Replacements in a minibinder against a bacterial M13 peptidase domain

The starting design was a helical minibinder of 71 residues, lying with its second helix against the helices of a bacterial peptidase M13 C-terminal domain-containing protein. All structures and binding outcomes described here were computed rather than measured.

Target sequence: MQPQMVNAYYLPTTNEICFPAAILQPPFFNIDADDAINYGAIGVVIGHEMTHGFDDQGRLFDSDGNMTNWWTAEDEAKFKAKTAILVNQYSEVEILPGLHADGQLTLGENIADHGGVSIAYTALHNALGDKQPADIDGFNVDQRFFLGFAHLWAQNATDEEKARLTKLDVHSLAENRVNVTVRNFPFFFKAFDIQEGDPMWRPESERVIIW

Starting binder: MSEETKYYIFRIKKKVKENGVTQKELLDVVSYALALYMRLRKENGGVEVSLITLIAEEMAKNPKKPKDYLQ

Predicted complex (target, then binder):
């Protein structure tokens, strides 16, 4: 039994998104915060929940909440091939000696995190248009987006809690929700000038863009 | 703002099925809808989160030109 989190969710049988009021406050949204920070936080959360309609489980339900095949065979095959890459990425992570993350258990949430980052980053730049925001505290707009995303999931857990969550939680550990997910996006590598040879680099052949 | 707000109904799946929108076009619609929602929330301070689904459904009426709604 997972503890109840204050969290948004998508319910596929009714095709509905729910945002509890608590998630619409700091640290998820701060009206005084820079736009990039808010897009990286609450913007990603909104995109995450919208993506659940099309993740590995939600895609099985049509707009009326019925389990019908509404995907073409070609789209389904492309989706499965791309999401298998995500399964491998998360499953490679060793949490503790002898314990690996379960990329299949967490796939739906990992797809949603991936979509949330894609949607929110794209939305931020749609809102900016041709504007070139000034750096704030030495960070450019793209860096601030990823700082907002990383800050959203910043937490510490004991080894015992990490082991428990890894086995039971459909969500990846907080550190992996950030670090594994971002290493799929060229705009992440560009934002931090990450190049081949750097620890956070991922070869292009190992990346996936689902959306 | 401390009260739980439960929002129902996101109909973008219906627009995908009805209009033949590709997955890429869906991403574009959702991304522009989020951008407009975030602008309205900042400008008005109290915009309900439920508005994003209405915005997305409106943009889905012209899914090849969602940026027109930010104009």
């Amino acid at each position: 039994m997972q503890p109840q989190m204050v969290n948004a969710y998508y319910l596929p049988t009714t095709n509905e998104i729910c945002f509890p009021a608590a998630i619409l406050q700091p640290p998820f949204f701060n009206i005084d915060a820079d736009d990039a920070i808010n897009y990286g936080a609450i913007g990603v959360v909104i995109g995450h929940e919208m993506t659940h309609g099309f993740d590995d489980q939600g895609r099985l339900f049509d707009s009326d909440g019925n389990m019908t095949n509404w995907w073409t065979a070609e789209d389904e095959a492309k989706f499965k091939a791309k999401t298998a890459i995500l399964v491998n990425q998360y499953s490679e992570v060793e949490i503790l000696p002898g314990l690996h993350a379960d990329g299949q258990l967490t796939l739906g949430e990992n797809i949603a995190d991936h979509g949330g980052v894609s949607i929110a980053y794209t939305a931020l730049h749609n809102a900016l248009g041709d504007k070139q925001p000034a750096d704030i505290d030495g960070f450019n707009v793209d860096q601030r987006f990823f700082l907002g995303f990383a800050h959203l999931w910043a937490q510490n857990a004991t080894d015992e809690e990490k082991a428990r969550l890894t086995k039971l939680d459909v969500h990846s550990l907080a550190e992996n929700r950030v670090n594994v997910t971002v290493r799929n996006f060229p705009f992440f590598f560009k934002a931090f000038d990450i190049q081949e040879g750097d620890p956070m680099w991922r070869p292009e052949s190992e990346r996936v863009i689902i959306w | 703002m401390s009260e739980e707000t439960k929002y129902y109904i996101f109909r973008i799946k219906k627009k995908v099925k009805e209009n033949g929108v590709t997955q890429k076009e869906l991403l574009d619609v959702v991304s522009y809808a989020l951008a407009l929602y975030m602008r309205l929330r900042k400008e008005n301070g109290g915009v309900e989160v439920s508005l994003i689904t209405l915005i997305a459904e409106e943009m889905a009426k012209n899914p090849k030109k969602p940026k027109d709604y930010l104009q």

Along that second helix, binder Leu26, Leu27, Val30, Leu34, Ala35 and Met38 covered a largely nonpolar surface that included target Ile42, Ile46, Met50, Phe54, Ile119 and Ala123. Binder Lys42 formed a salt bridge with target Asp35. From the first helix, binder Lys13 hydrogen-bonded to the target backbone at Gly53, Gly58 and Phe61, while the third and fourth helices added flanking contacts.

Trial 1 made L70Y, and with it in place predicted binding was much weaker than for the start. Binder Leu70, in the fourth helix, had rested against target Asn126. The tyrosine variant could not be placed reliably on the target, so crowding by the larger ring is only a guess. The start remained the current lead.

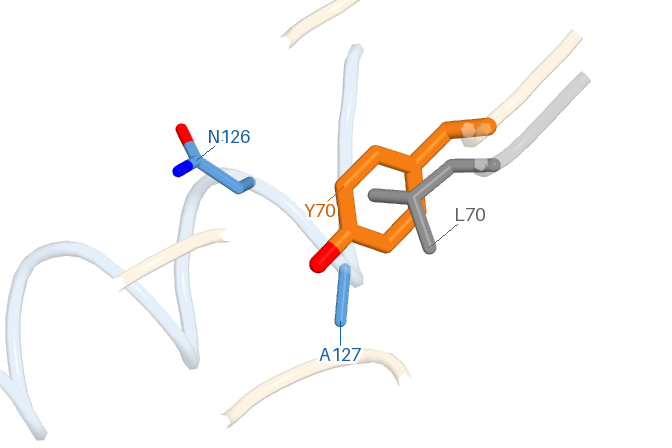
L70Y beside target Asn126 and Ala127, with the old side chain gray, the new one orange and target residues blue. In every panel, a dashed line is a polar contact in that particular model; the text follows the consensus of the predictions, so the two can differ.

In trial 2, A35L made the design a far poorer predicted binder than the current lead. Binder Ala35 had faced target Ala123 and Ala127, the sort of methyl-to-methyl packing that lets helices approach closely. No dependable complex emerged with leucine, which probably needed more room than that junction offered.

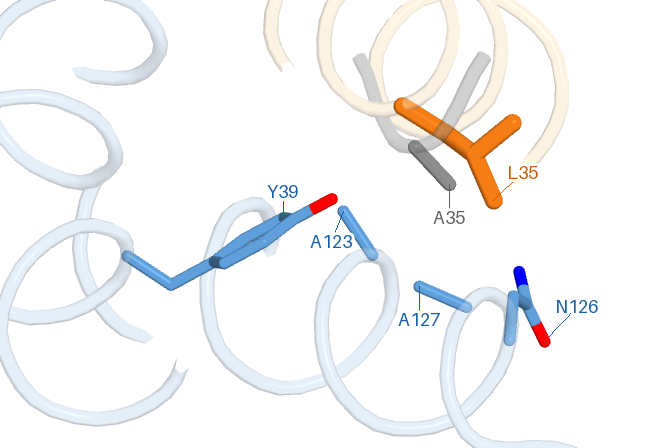
A35L with target Tyr39, Ala123, Asn126 and Ala127.

Trial 3 tried Y8M+L27F, and modelled binding rose. Binder Leu27 had touched target Ile119 and Trp211; phenylalanine kept both and reached Ser118 and Thr122, plausibly filling the patch more completely. Binder Tyr8 had only grazed target Glu16 and Ile17, and Met8 made no lasting contact. Nearby, binder Phe10 lost its hydrogen bonds to target Asn15 and met target Ser63. Both replacements were carried forward, their separate shares unresolved by this trial.

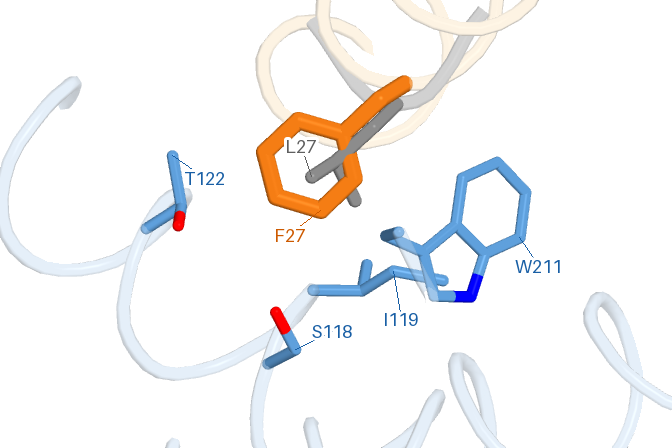
L27F among target Ser118, Ile119, Thr122 and Trp211.

K13Y, in trial 4, was expected to lower affinity sharply. Binder Lys13 had lain against target Phe54 and Trp70 while bonding to the backbone of target Gly53, Gly58 and Phe61. An ammonium group can serve several carbonyl oxygens at once, as a tyrosine hydroxyl cannot. That may explain the loss, though the variant gave no trustworthy pose to inspect.

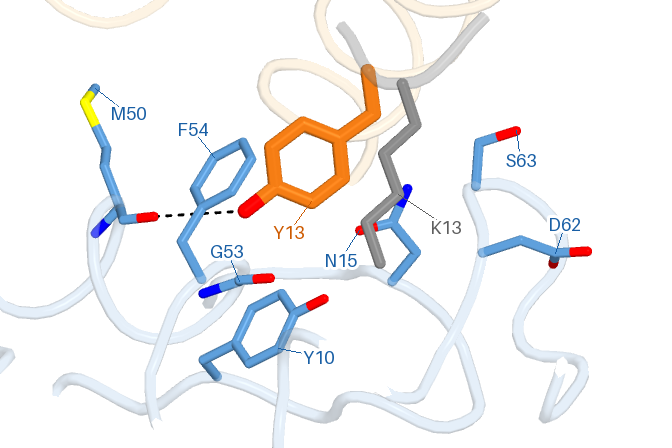
K13Y with nearby target residues, including Tyr10, Gly53, Phe54 and Ser63.

With I12Y+A35M in place for trial 5, computed binding was much weaker than for the current lead. Binder Ile12 had no stable contact in the lead, whereas Tyr12 touched target Phe54 and bonded to the backbone of target Met50. Binder Met35 added target Asn126 to the alanine's partners, and the whole binder shifted. Bulk at position 35 was again a reasonable suspect, but the tyrosine could not be cleared.

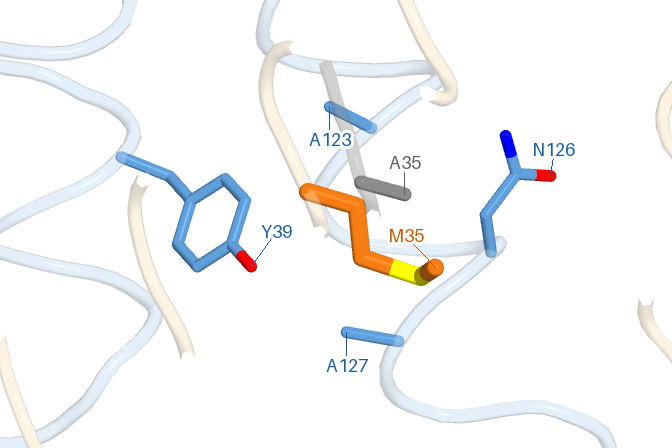
A35M facing target Tyr39, Ala123, Asn126 and Ala127.

In trial 6, F10L gave a predicted binder about equivalent to the current lead. Leucine kept the phenylalanine's contact with target Ser63 and added target Asn15. This first-helix position apparently had no particular need for an aromatic ring, and the replacement was not kept.

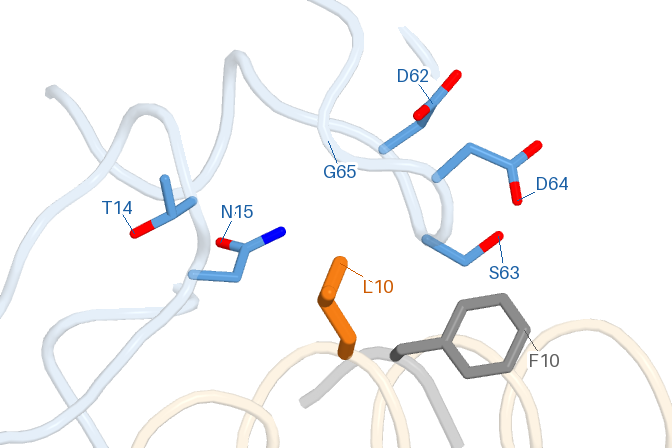
F10L near target Thr14, Asn15 and the loop from Asp62 to Gly65.

Trial 7 tried S31Q+R41M, and modelled binding dropped steeply. Binder Ser31 had touched target Thr122, and glutamine added target Ile119. At binder position 41, methionine kept the arginine's contact with target Phe29 and added target Leu24. These extra contacts did not explain the loss; either a longer side chain between the helices or removal of the charge could have been responsible.

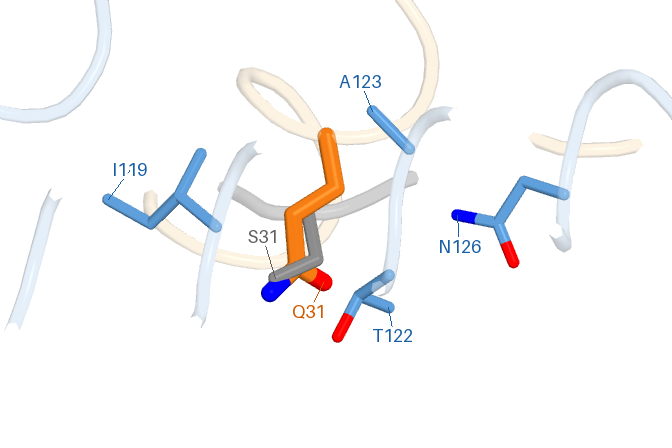
S31Q against target Ile119, Thr122, Ala123 and Asn126.

F10R+Q23R, in trial 8, was expected to raise affinity greatly. Binder Gln23, early in the second helix, had only brushed target Trp211. Arg23 formed a salt bridge with target Asp55, bonded to the backbone of target Ile210 and lay against target Trp71 and Trp211. An acid beside aromatic rings suits a flat, charged guanidinium group. Binder Arg10 simply kept the contact with target Ser63, and as the pose shifted, binder Thr53 reached target Met50. The contacts pointed toward Arg23, although neither replacement was tested alone. The pair entered the current lead.

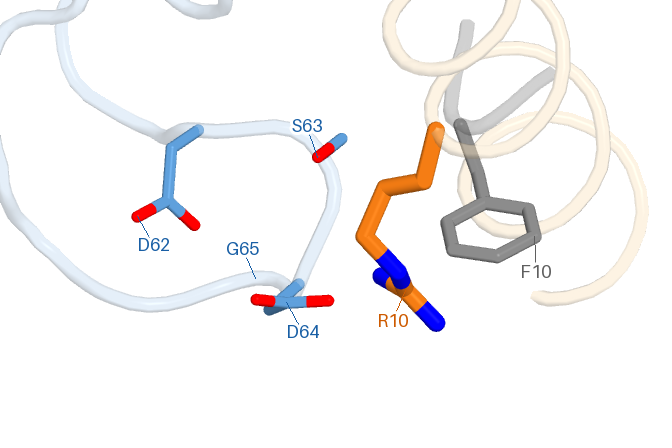
F10R beside target Asp62, Ser63, Asp64 and Gly65.

With M38F+K42R in place for trial 9, predicted binding was far weaker than for the current lead. Binder Phe38 kept the methionine's partners and added target Gly43, while binder Arg42 retained the salt bridge to target Asp35 and gained backbone hydrogen bonds to target Ile31 and Ala33. However, the binder moved, and its Arg23 lost both the salt bridge and the backbone bond. Gains at one end of the helix may have been paid for at the other.

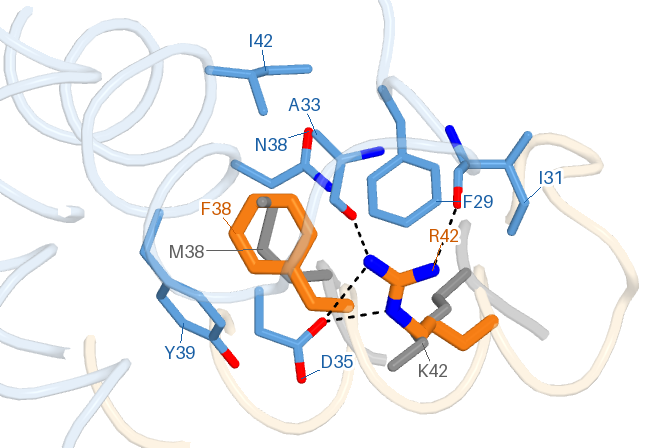
M38F+K42R with target residues including Phe29, Asp35, Tyr39 and Ile42.

In trial 10, M8Y restored the starting residue and made the design a poorer predicted binder than the current lead. Neither side chain held a persistent target contact, though binder Thr53 lost touch with target Met50. Methionine was therefore preferred in this background and stayed, perhaps through an indirect effect on how the binder's helices sat.

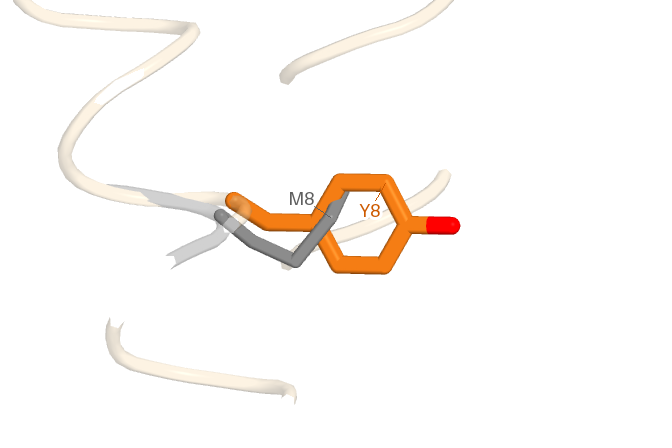
M8Y, with no target residue close enough to be drawn.

Trial 11 tried K13Q+I52M, and modelled binding fell a long way. Binder Gln13 kept the lysine's backbone bond to target Gly53 but lost those to Gly58 and Phe61. In the third helix, binder Ile52 had rested on target Ile46 and Met50, which methionine only skimmed. Both sites loosened, so either could have contributed.

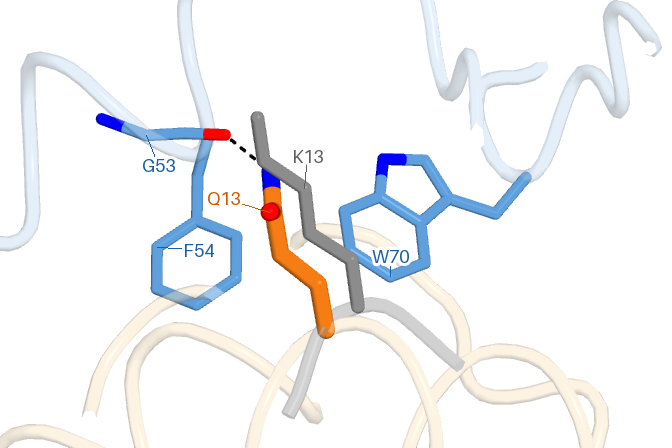
K13Q near target Gly53, Phe54 and Trp70, with the old binder laid onto the new pose.

R41L+I52V, in trial 12, was expected to lower affinity substantially. Binder Leu41 kept target Phe29 and added target Leu24, but the shorter Val52 no longer held target Ile46 or Met50. The pose shifted, and binder Arg23 lost its salt bridge. Lost nonpolar packing at position 52 would fit this trial and the previous one, although each carried a second replacement.

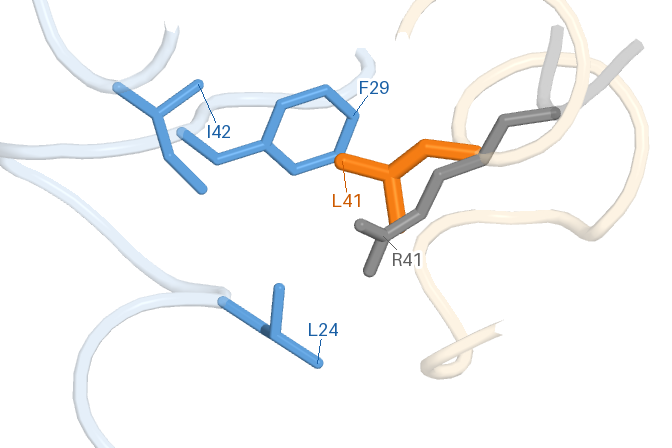
R41L with target Leu24, Phe29 and Ile42.

With V30I+S31T in place for trial 13, computed binding was much weaker than for the current lead. Binder Ile30 touched target Met50 and Ile119 as valine had, while binder Thr31 reached beyond target Thr122 to Ile119 and Ala123. Each replacement added just one carbon, yet the binder lost its Arg23 salt bridge and some third-helix packing, suggesting little spare room at one or both sites.

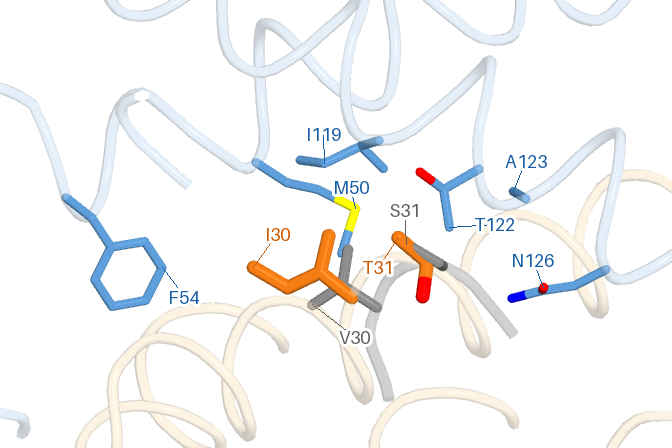
V30I+S31T against target residues including Met50, Ile119, Thr122 and Ala123.

In trial 14, T53Y made the design a better predicted binder than the current lead. Both threonine and tyrosine at this third-helix position touched target Met50, but an aromatic ring offers methionine a broader surface, which may account for the gain. Binder Val49 also reached target Ile46, while binder Met38 and Arg41 let go of target Phe29. Tyr53 was carried forward.

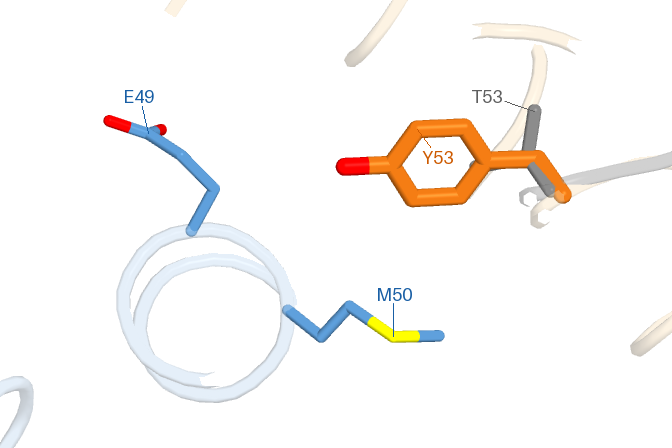
T53Y beside target Glu49 and Met50.

Trial 15 tried V30I+L40Y, and modelled binding held steady. Binder Ile30 added target Phe54 and Trp211 to the valine's contacts, while binder position 40 engaged the target with neither side chain. The pair was not kept, but its tolerance cast suspicion on Thr31 as the main cause of the loss in trial 13.

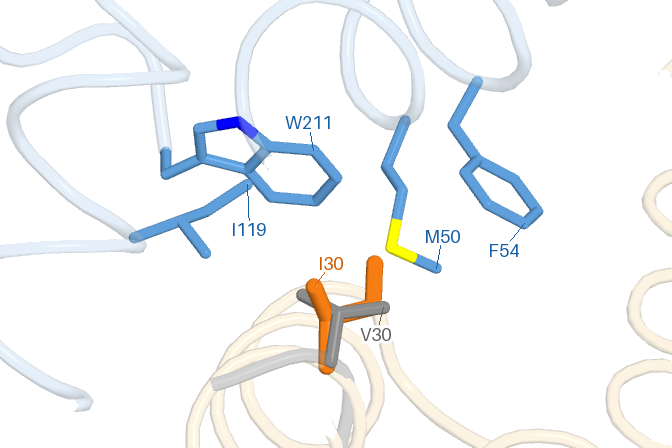
V30I among target Met50, Phe54, Ile119 and Trp211.

M1E+K13H, in trial 16, was expected to lower affinity. Binder Met1 had touched target His52, whereas glutamate put a negative charge near target Glu49. Binder His13 kept the backbone bond to target Gly53 but, like glutamine, missed those to Gly58 and Phe61. Charge repulsion and lost hydrogen bonds were both plausible causes.

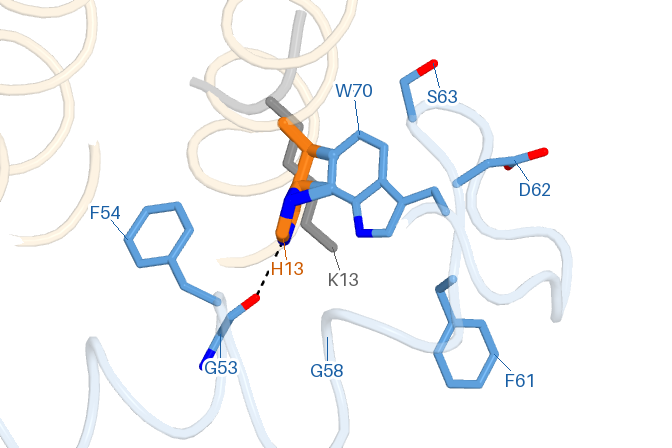
K13H with target residues including Gly53, Phe54, Gly58, Phe61 and Trp70.

With A35N in place for trial 17, predicted binding was far weaker than for the current lead. Asparagine hydrogen-bonded to target Tyr39, as the alanine's backbone already had, but gave up the contact with target Ala123. Further away, binder Ile9 and Ile12 left target Phe54, and the Arg23 salt bridge broke. Polar and nonpolar replacements had now both fared badly here, suggesting that size was the problem.

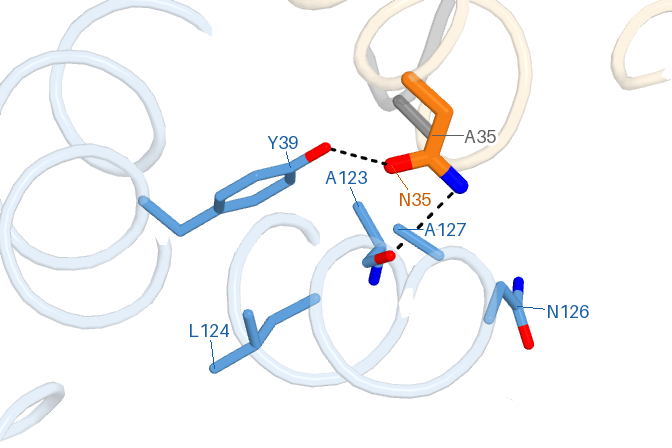
A35N near target Tyr39, Ala123, Leu124, Asn126 and Ala127.

In trial 18, S31V made the design a much poorer predicted binder than the current lead. Valine added target Ile119 and Ala123 to the serine's contact with target Thr122, but binder Phe27 lost target Ser118 and binder Ala35 lost target Ala127. The larger side chain may have wedged the helices apart. That would also fit the variants with glutamine and threonine, the latter of which retained a hydroxyl.

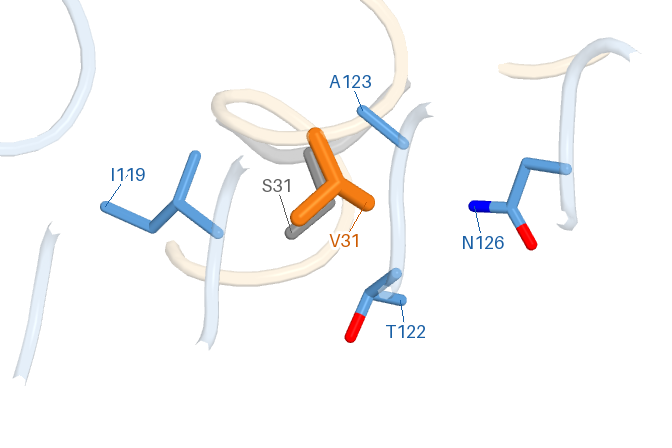
S31V against target Ile119, Thr122, Ala123 and Asn126.

The best design overall came from trial 14 and carried Y8M+F10R+Q23R+L27F+T53Y. Its predicted binding was far stronger than that of the start, and its interface was modelled with confidence.

Final binder: MSEETKYMIRRIKKKVKENGVTRKELFDVVSYALALYMRLRKENGGVEVSLIYLIAEEMAKNPKKPKDYLQ

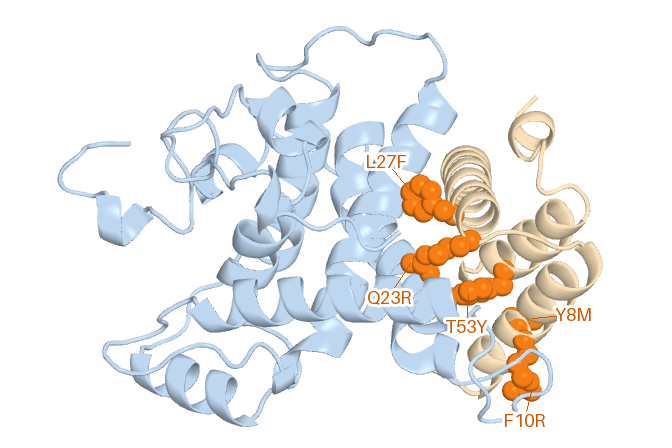
The whole final complex, with the target pale blue, the binder pale orange and side chains that differ from the start as orange spheres.

For this target, the predictions favored a mostly nonpolar second helix, with binder Leu26, Phe27, Val30, Leu34 and Met38 covering the surface from target Trp211 across Ile119 to Ile42. Around it they favored positive side chains with specific partners: binder Lys13 at the backbone of target Gly53, Gly58 and Phe61, and binder Arg23 among target Asp55, Trp71 and Trp211. Binder Lys42 remained paired with target Asp35. On the third helix, the preferred combination was binder Ile52 against target Ile46 and Met50, with an aromatic Tyr53 also on Met50. Binder position 8 favored methionine over tyrosine without direct contact, while positions 10, 30 and 40 showed some latitude.

The predictions argued most consistently against enlarging binder Ser31 or Ala35, which faced the target helix around Thr122, Ala123 and Ala127, and against replacing Lys13. They also disfavored tyrosine at binder position 70. Added local contacts were a poor guide by themselves, since several variants gained them, lost the distant salt bridge between binder Arg23 and target Asp55, and ranked far lower.